Fitting a nanobody to a DUF6626 family protein

The target is a DUF6626 family protein from Alteromonadales, possibly just one domain of it. Its binding site is mostly helical, with a loop along one edge.

The target sequence is: MQLQDVYAQLKSMNLCKSKYQFSSEFLGMSKGYYSSVVLTRNDKPSICVLSILEYTLKVLASANNGSKNMIAFGSQNKLLWLAEQVRFLIDENCRSRKRKVYSF

The binder is a nanobody, and it starts as: QVQLQESGGGSVQAGGSLTLSCAASGYTFSKSSMGWFRQAPGKENEGVAAIYSYRGHTTYADSVKGRFTISRDNAKDTVYLRMNSLKPEDTAIYYCASGSLNPKTGEQEFYWGQGTQVTVSS

Numbering is sequential along each chain, with no antibody scheme. Every verdict on binding is a prediction drawn from computed structures, not a measurement.

The site centers on the target's Met70 through Glu84, beside the Ser67 loop. Each variant mutates the best binder so far, the incumbent.

We begin with Tyr52 to Leu and Leu101 to Tyr. Tyr52, in CDR2, lies against the target's Phe73, Gln76, Asn77 and Leu80 and hydrogen-bonds to Gln76. Leu101, in CDR3, touches the target's Asn77, Lys78 and Trp81. My read is a large loss in predicted affinity. No reliable pose emerges, so contacts cannot explain it.

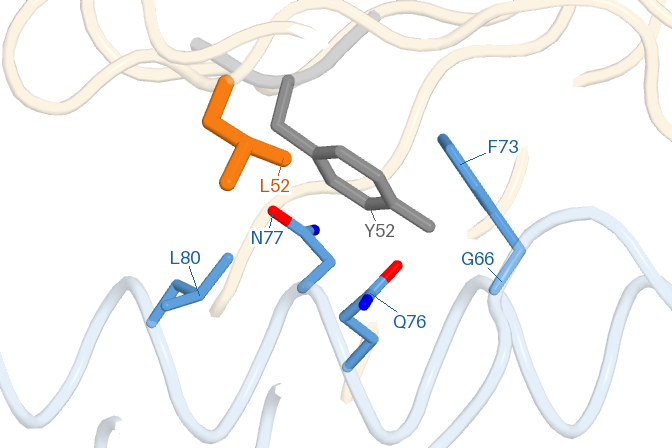
Tyr52 to Leu near Phe73, Gln76 and Leu80, with the old side chain gray, the new one orange and target residues blue. Here and below, any dashes link polar atoms that lie close in one sampled model; only those that persist from model to model count as bonds in the text.

Next, Tyr52 to Phe comes with Gln108 to Glu. In CDR3, Gln108 hydrogen-bonds to the target's Asn77 and Gly74 backbone. After these mutations, the modeled binder holds on far more loosely than the incumbent. Both residues still pack but lose their hydrogen bonds, and Thr59 loses one to the target's Ser67. Packing alone apparently falls short.

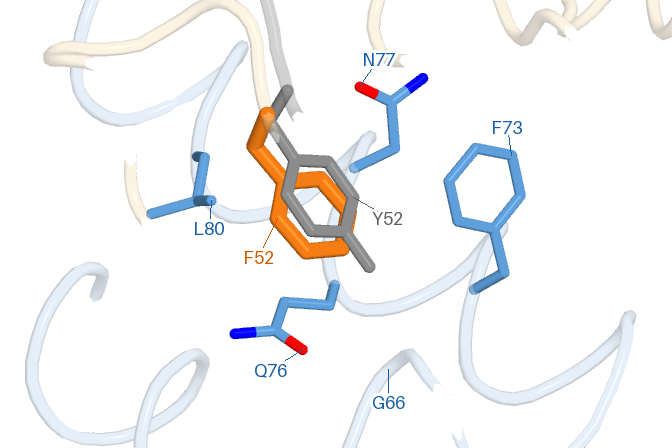
Tyr52 to Phe beside the target's Phe73, Gln76 and Leu80.

Now pair Tyr52 to Leu with Ser33 to Leu. Ser33, in CDR1, touches the target's Phe73 and hydrogen-bonds to its Asn77. With both present, the hold is expected to loosen sharply. The binder finds no convincing placement, though we can note that neither leucine has a hydroxyl to offer.

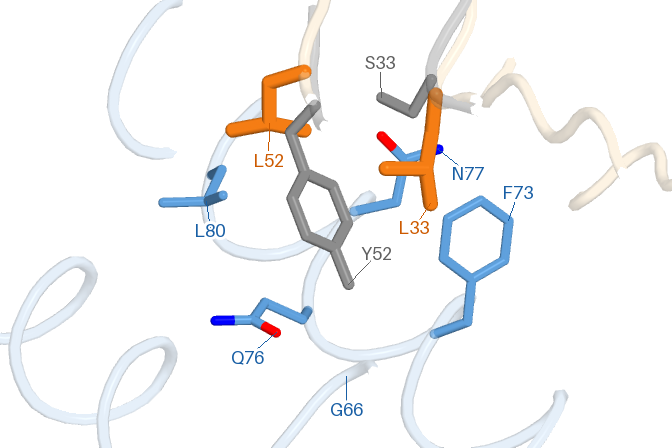
Tyr52 to Leu and Ser33 to Leu, overlaid on the earlier pose near the target's Phe73 and Asn77.

Within CDR2, take Tyr54 to Ser and Thr59 to Tyr. Tyr54 rests on the target's Lys58, Leu80 and Glu84, while Thr59 hydrogen-bonds to its Ser67. I read this as a steep drop in predicted affinity. The pose is uncertain, so lost packing at 54 and crowding at 59 are only guesses.

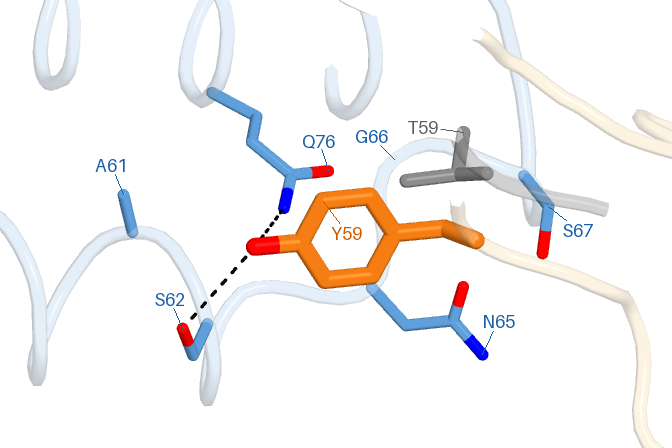
Thr59 to Tyr near the target's Gly66, Ser67 and Gln76.

Consider Met34 to Ile with Gly106 to Met. Met34, in CDR1, grazes the target's Phe73, and Gly106, in CDR3, makes a backbone hydrogen bond to its Lys78. The modeled binder now grips more tightly, and this becomes the incumbent. Ile34 remains marginal, while Met106 keeps the backbone bond and reaches the target's Met1, Asp5, Gln9 and Trp81. A flexible, nonpolar side chain plausibly covers unused surface, although neither mutation is tested alone.

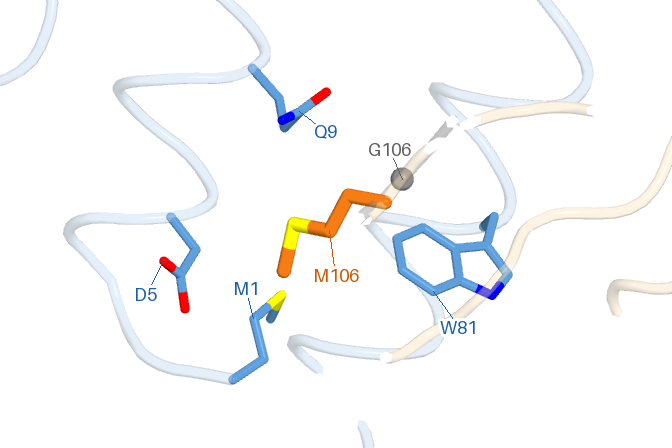
Gly106 to Met among the target's Met1, Asp5, Gln9 and Trp81.

On that background come His57 to Phe and Ala97 to Asn. His57, in CDR2, touches the target's Leu80, and Ala97, in CDR3, now touches its Met70. Given this pair, the predicted hold slackens greatly. The binder shifts pose, Phe57 has no lasting contact, and Asn97 hydrogen-bonds to the target's Met70 backbone. Perhaps a larger polar group fits poorly against that methionine.

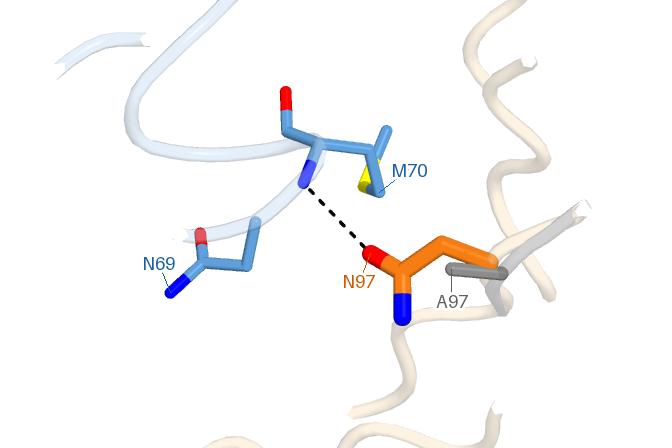
Ala97 to Asn by the target's Asn69 and Met70, with the old binder overlaid on the new pose.

Then we have Ser33 to Asn and Pro103 to Val. Ser33 bonds to the target's Asn77, and Pro103, in CDR3, just brushes its Trp81. My reading is a large fall in computed affinity. Asn33 keeps the bond and Val103 packs against Trp81, so local contacts don't explain it. Elsewhere, Gly99 loses a backbone bond to the target's Asn77, hinting that CDR3 moves without its rigid proline.

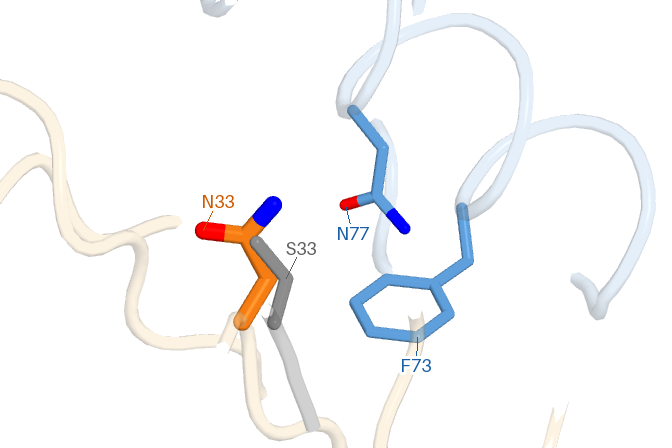
Ser33 to Asn beside the target's Phe73 and Asn77.

Tyr52 to Phe returns, with Tyr54 to Arg. Tyr52 bonds to the target's Gln76, and Tyr54, besides its packing, now bonds to the target's Glu54. Afterward, the binder is predicted to hold more loosely than the incumbent. Phe52 packs without that bond, Arg54 finds no steady partner, and Thr59 loses its bonds to the target's Ser67. Arginine may be unwelcome near the target's positive Lys58.

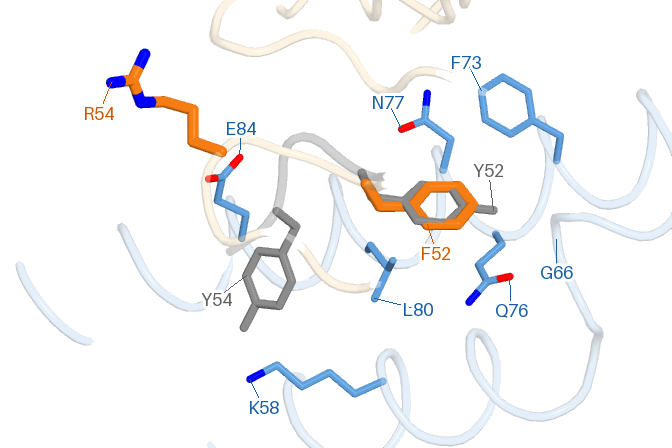
Tyr52 to Phe and Tyr54 to Arg near the target's Lys58, Gln76, Leu80 and Glu84.

Next come Tyr52 to Arg and Asn102 to Phe. Tyr52 spans the target's Phe73 to Leu80, while Asn102, in CDR3, skims its Trp81. With these in place, the hold is expected to weaken greatly. There is no trustworthy pose to interpret, though a charge might sit badly between those hydrophobic residues.

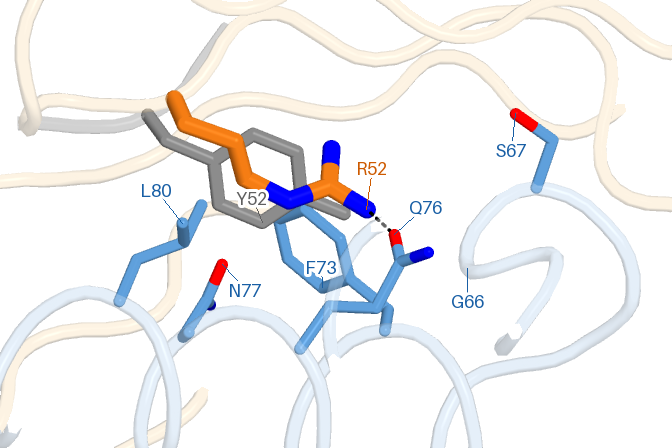
Tyr52 to Arg near the target's Phe73, Gln76 and Leu80.

Now take Gly35 to Gln and Phe110 to Tyr. Gly35, in CDR1, hardly reaches the target's Phe73, while Phe110, in CDR3, covers its Met70, Phe73 and Gly74. I read a loss in predicted affinity. Gln35 packs on Phe73 and bonds to the target's backbone at Gly66 and Ser67, but Tyr110 loses Gly74 and the binder's Phe37 loses Phe73. The added bulk may disturb a snug hydrophobic cluster.

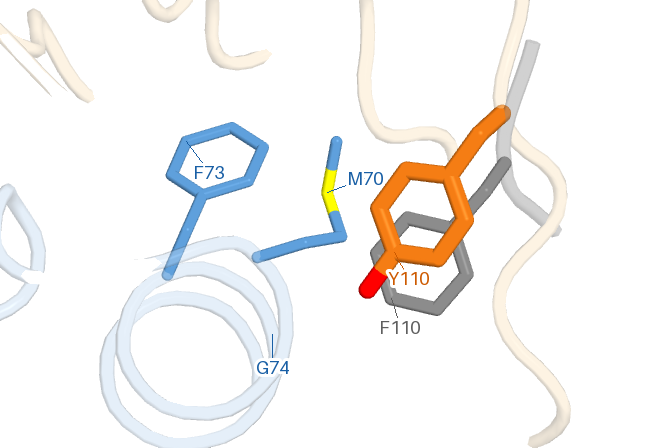
Phe110 to Tyr against the target's Met70, Phe73 and Gly74.

Our next pair is Arg55 to Tyr and Gly99 to Val. Arg55, in CDR2, sits near the target's like-charged Lys58 and Arg87, and Gly99, in CDR3, makes a backbone bond to its Asn77. With both mutations, the modeled binder holds more tightly, giving a new incumbent. Tyr55 packs against the target's Lys58, Ala83 and Glu84, bonding to its Glu54 and the backbone of Ala83 and Glu84. Val99 trades the backbone bond for packing on the target's Phe73 and Asn77. Relieved repulsion and fuller packing probably both contribute.

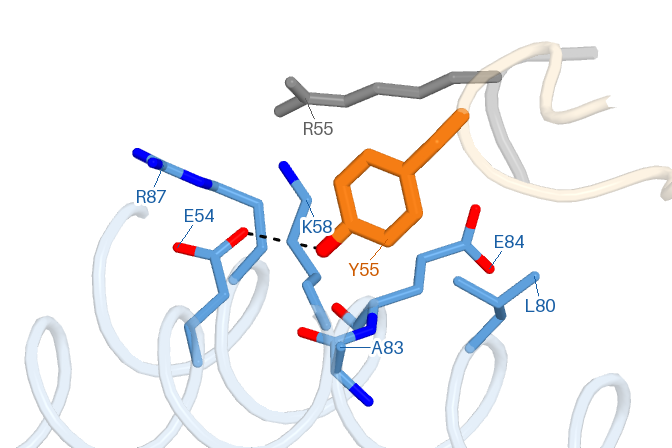
Arg55 to Tyr among the target's Glu54, Lys58, Ala83, Glu84 and Arg87.

From there, try Tyr54 to Val and Leu101 to Phe. Tyr54 now lies on the target's Leu80, Trp81 and Glu84, and Leu101 on its Lys78 and Trp81. Provided both are present, the predicted hold loosens. Phe101 keeps the same partners, but Val54 misses Trp81, and neighboring Tyr55 loses bonds to the target's Glu54 and Ala83. The ring at 54 may help brace CDR2.

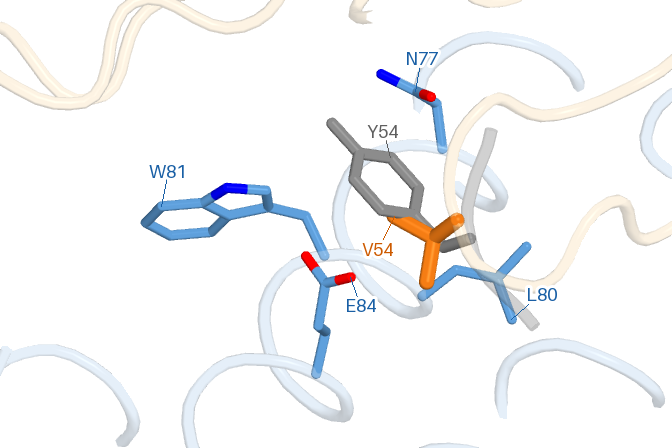
Tyr54 to Val near the target's Leu80, Trp81 and Glu84.

Thr59 to Leu now joins Leu101 to Tyr. Thr59 only skirts the target's Gly66, Ser67 and Gln76 here, while Leu101 meets its Lys78 and Trp81. My read is a major loss in computed affinity. Leu59 packs against the target's loop and Tyr101 adds a bond to its Gln9, but Met106 loses its backbone bond to the target's Lys78. The larger ring may displace part of CDR3.

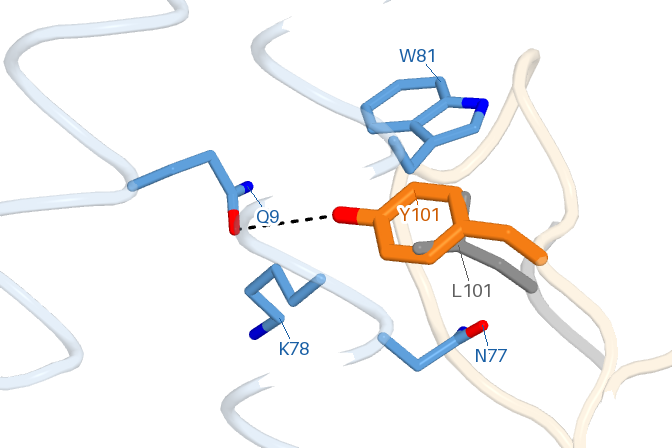
Leu101 to Tyr beside the target's Gln9, Lys78 and Trp81.

Leu101 to Tyr also comes paired with Tyr52 to Gln. Leu101's contacts are as before, and Tyr52 has added a bond to the target's Gly66 backbone. This binder is predicted to hold far more loosely than the incumbent. Gln52 bonds to the target's Gln76 and Asn77 but gives up Phe73 and Gly66. Tyr101 keeps its packing, while Met106 loses the target's Asp5 and Gln9. Hydrogen bonds seem a poor substitute for the ring at 52, though Tyr101 may share the blame.

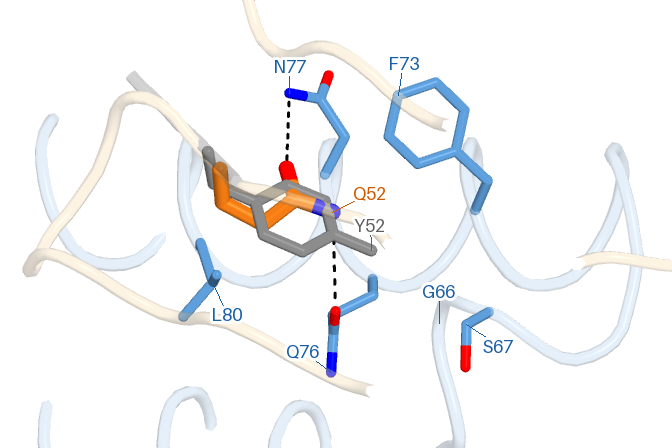
Tyr52 to Gln near the target's Phe73, Gln76 and Asn77.

Now consider His57 to Glu and Leu101 to Ile. His57 touches the target's Leu80 and here bonds to its Gln76, while Leu101 lies against its Lys78 and Trp81. Given both, the hold is expected to tighten, and this becomes the incumbent. Glu57 keeps only Leu80, Ile101 keeps both partners, and the binder's Tyr60 regains a backbone bond to the target's Ser67. These contacts don't clearly explain the gain, though isoleucine may simply fit better.

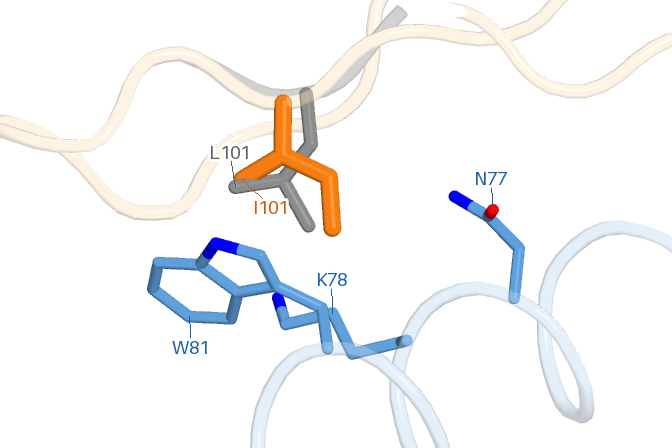
Leu101 to Ile by the target's Asn77, Lys78 and Trp81.

Then take Tyr52 to Lys and Val99 to Pro. Both original residues touch the target's Phe73 and Asn77, and Tyr52 also meets its Gln76 and Leu80. I read this as a large decline in predicted affinity. Pro99 keeps its contacts, while Lys52 retains the Gln76 bond but loses Phe73 and Asn77. Tyr55 also loses its backbone bonds to the target. A thin, charged chain probably cannot replace the ring, and proline may strain CDR3.

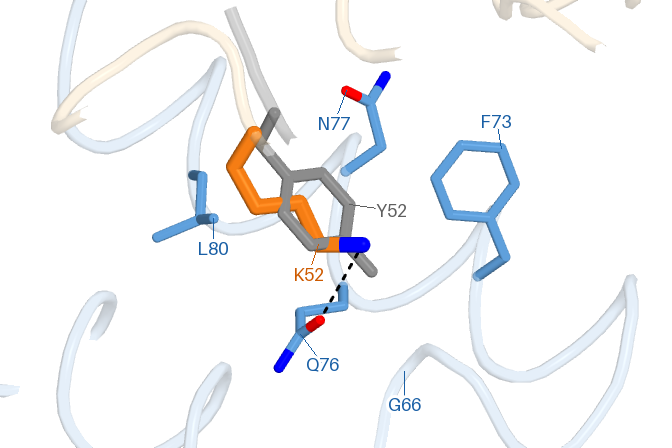
Tyr52 to Lys near the target's Phe73, Gln76 and Leu80.

The best design overall therefore carries Met34 to Ile, Arg55 to Tyr, His57 to Glu, Gly99 to Val, Leu101 to Ile and Gly106 to Met. It is predicted to bind far better than the start, with a confidently modeled interface.

Its sequence is: QVQLQESGGGSVQAGGSLTLSCAASGYTFSKSSIGWFRQAPGKENEGVAAIYSYYGETTYADSVKGRFTISRDNAKDTVYLRMNSLKPEDTAIYYCASVSINPKTMEQEFYWGQGTQVTVSS

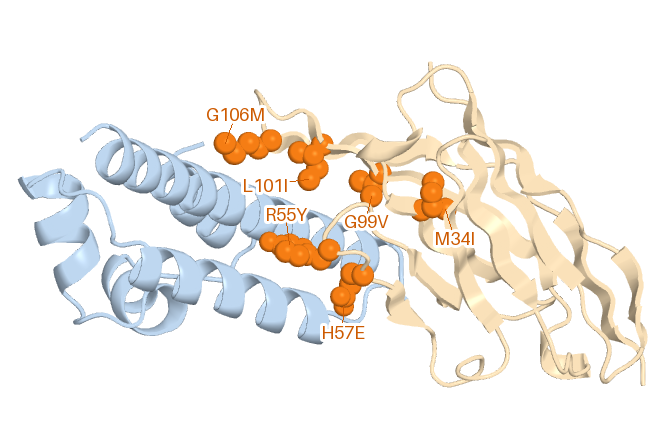
The final complex, with the target pale blue, the binder pale orange and changed side chains as orange spheres.

So what does this target want? Since mutations always come in pairs, single-position lessons are inferences. The predictions favor hydrophobic cover for its Met70 and Phe73, supplied by the binder's Phe37, Ala50, Val99, Phe110 and Trp112. Beside that, they favor polar partners, Ser33 and Gln108, for the target's Asn77, and backbone bonds to its Ser67 and Lys68.

In CDR2 they favor three tyrosines: at 52, to both pack and bond to the target's Gln76; at 54, to cover its Leu80 and Trp81; and at 55, to meet charged residues without repulsion. In CDR3 they favor aliphatic side chains, Ile101 and Met106, against the target's Trp81.

They discourage replacing Tyr52 or Tyr54, putting a ring at 101, enlarging positions 33 or 59, and bringing positive charge near the target's Lys58 and Arg87. Above all, they favor new contacts that leave the existing ones in place.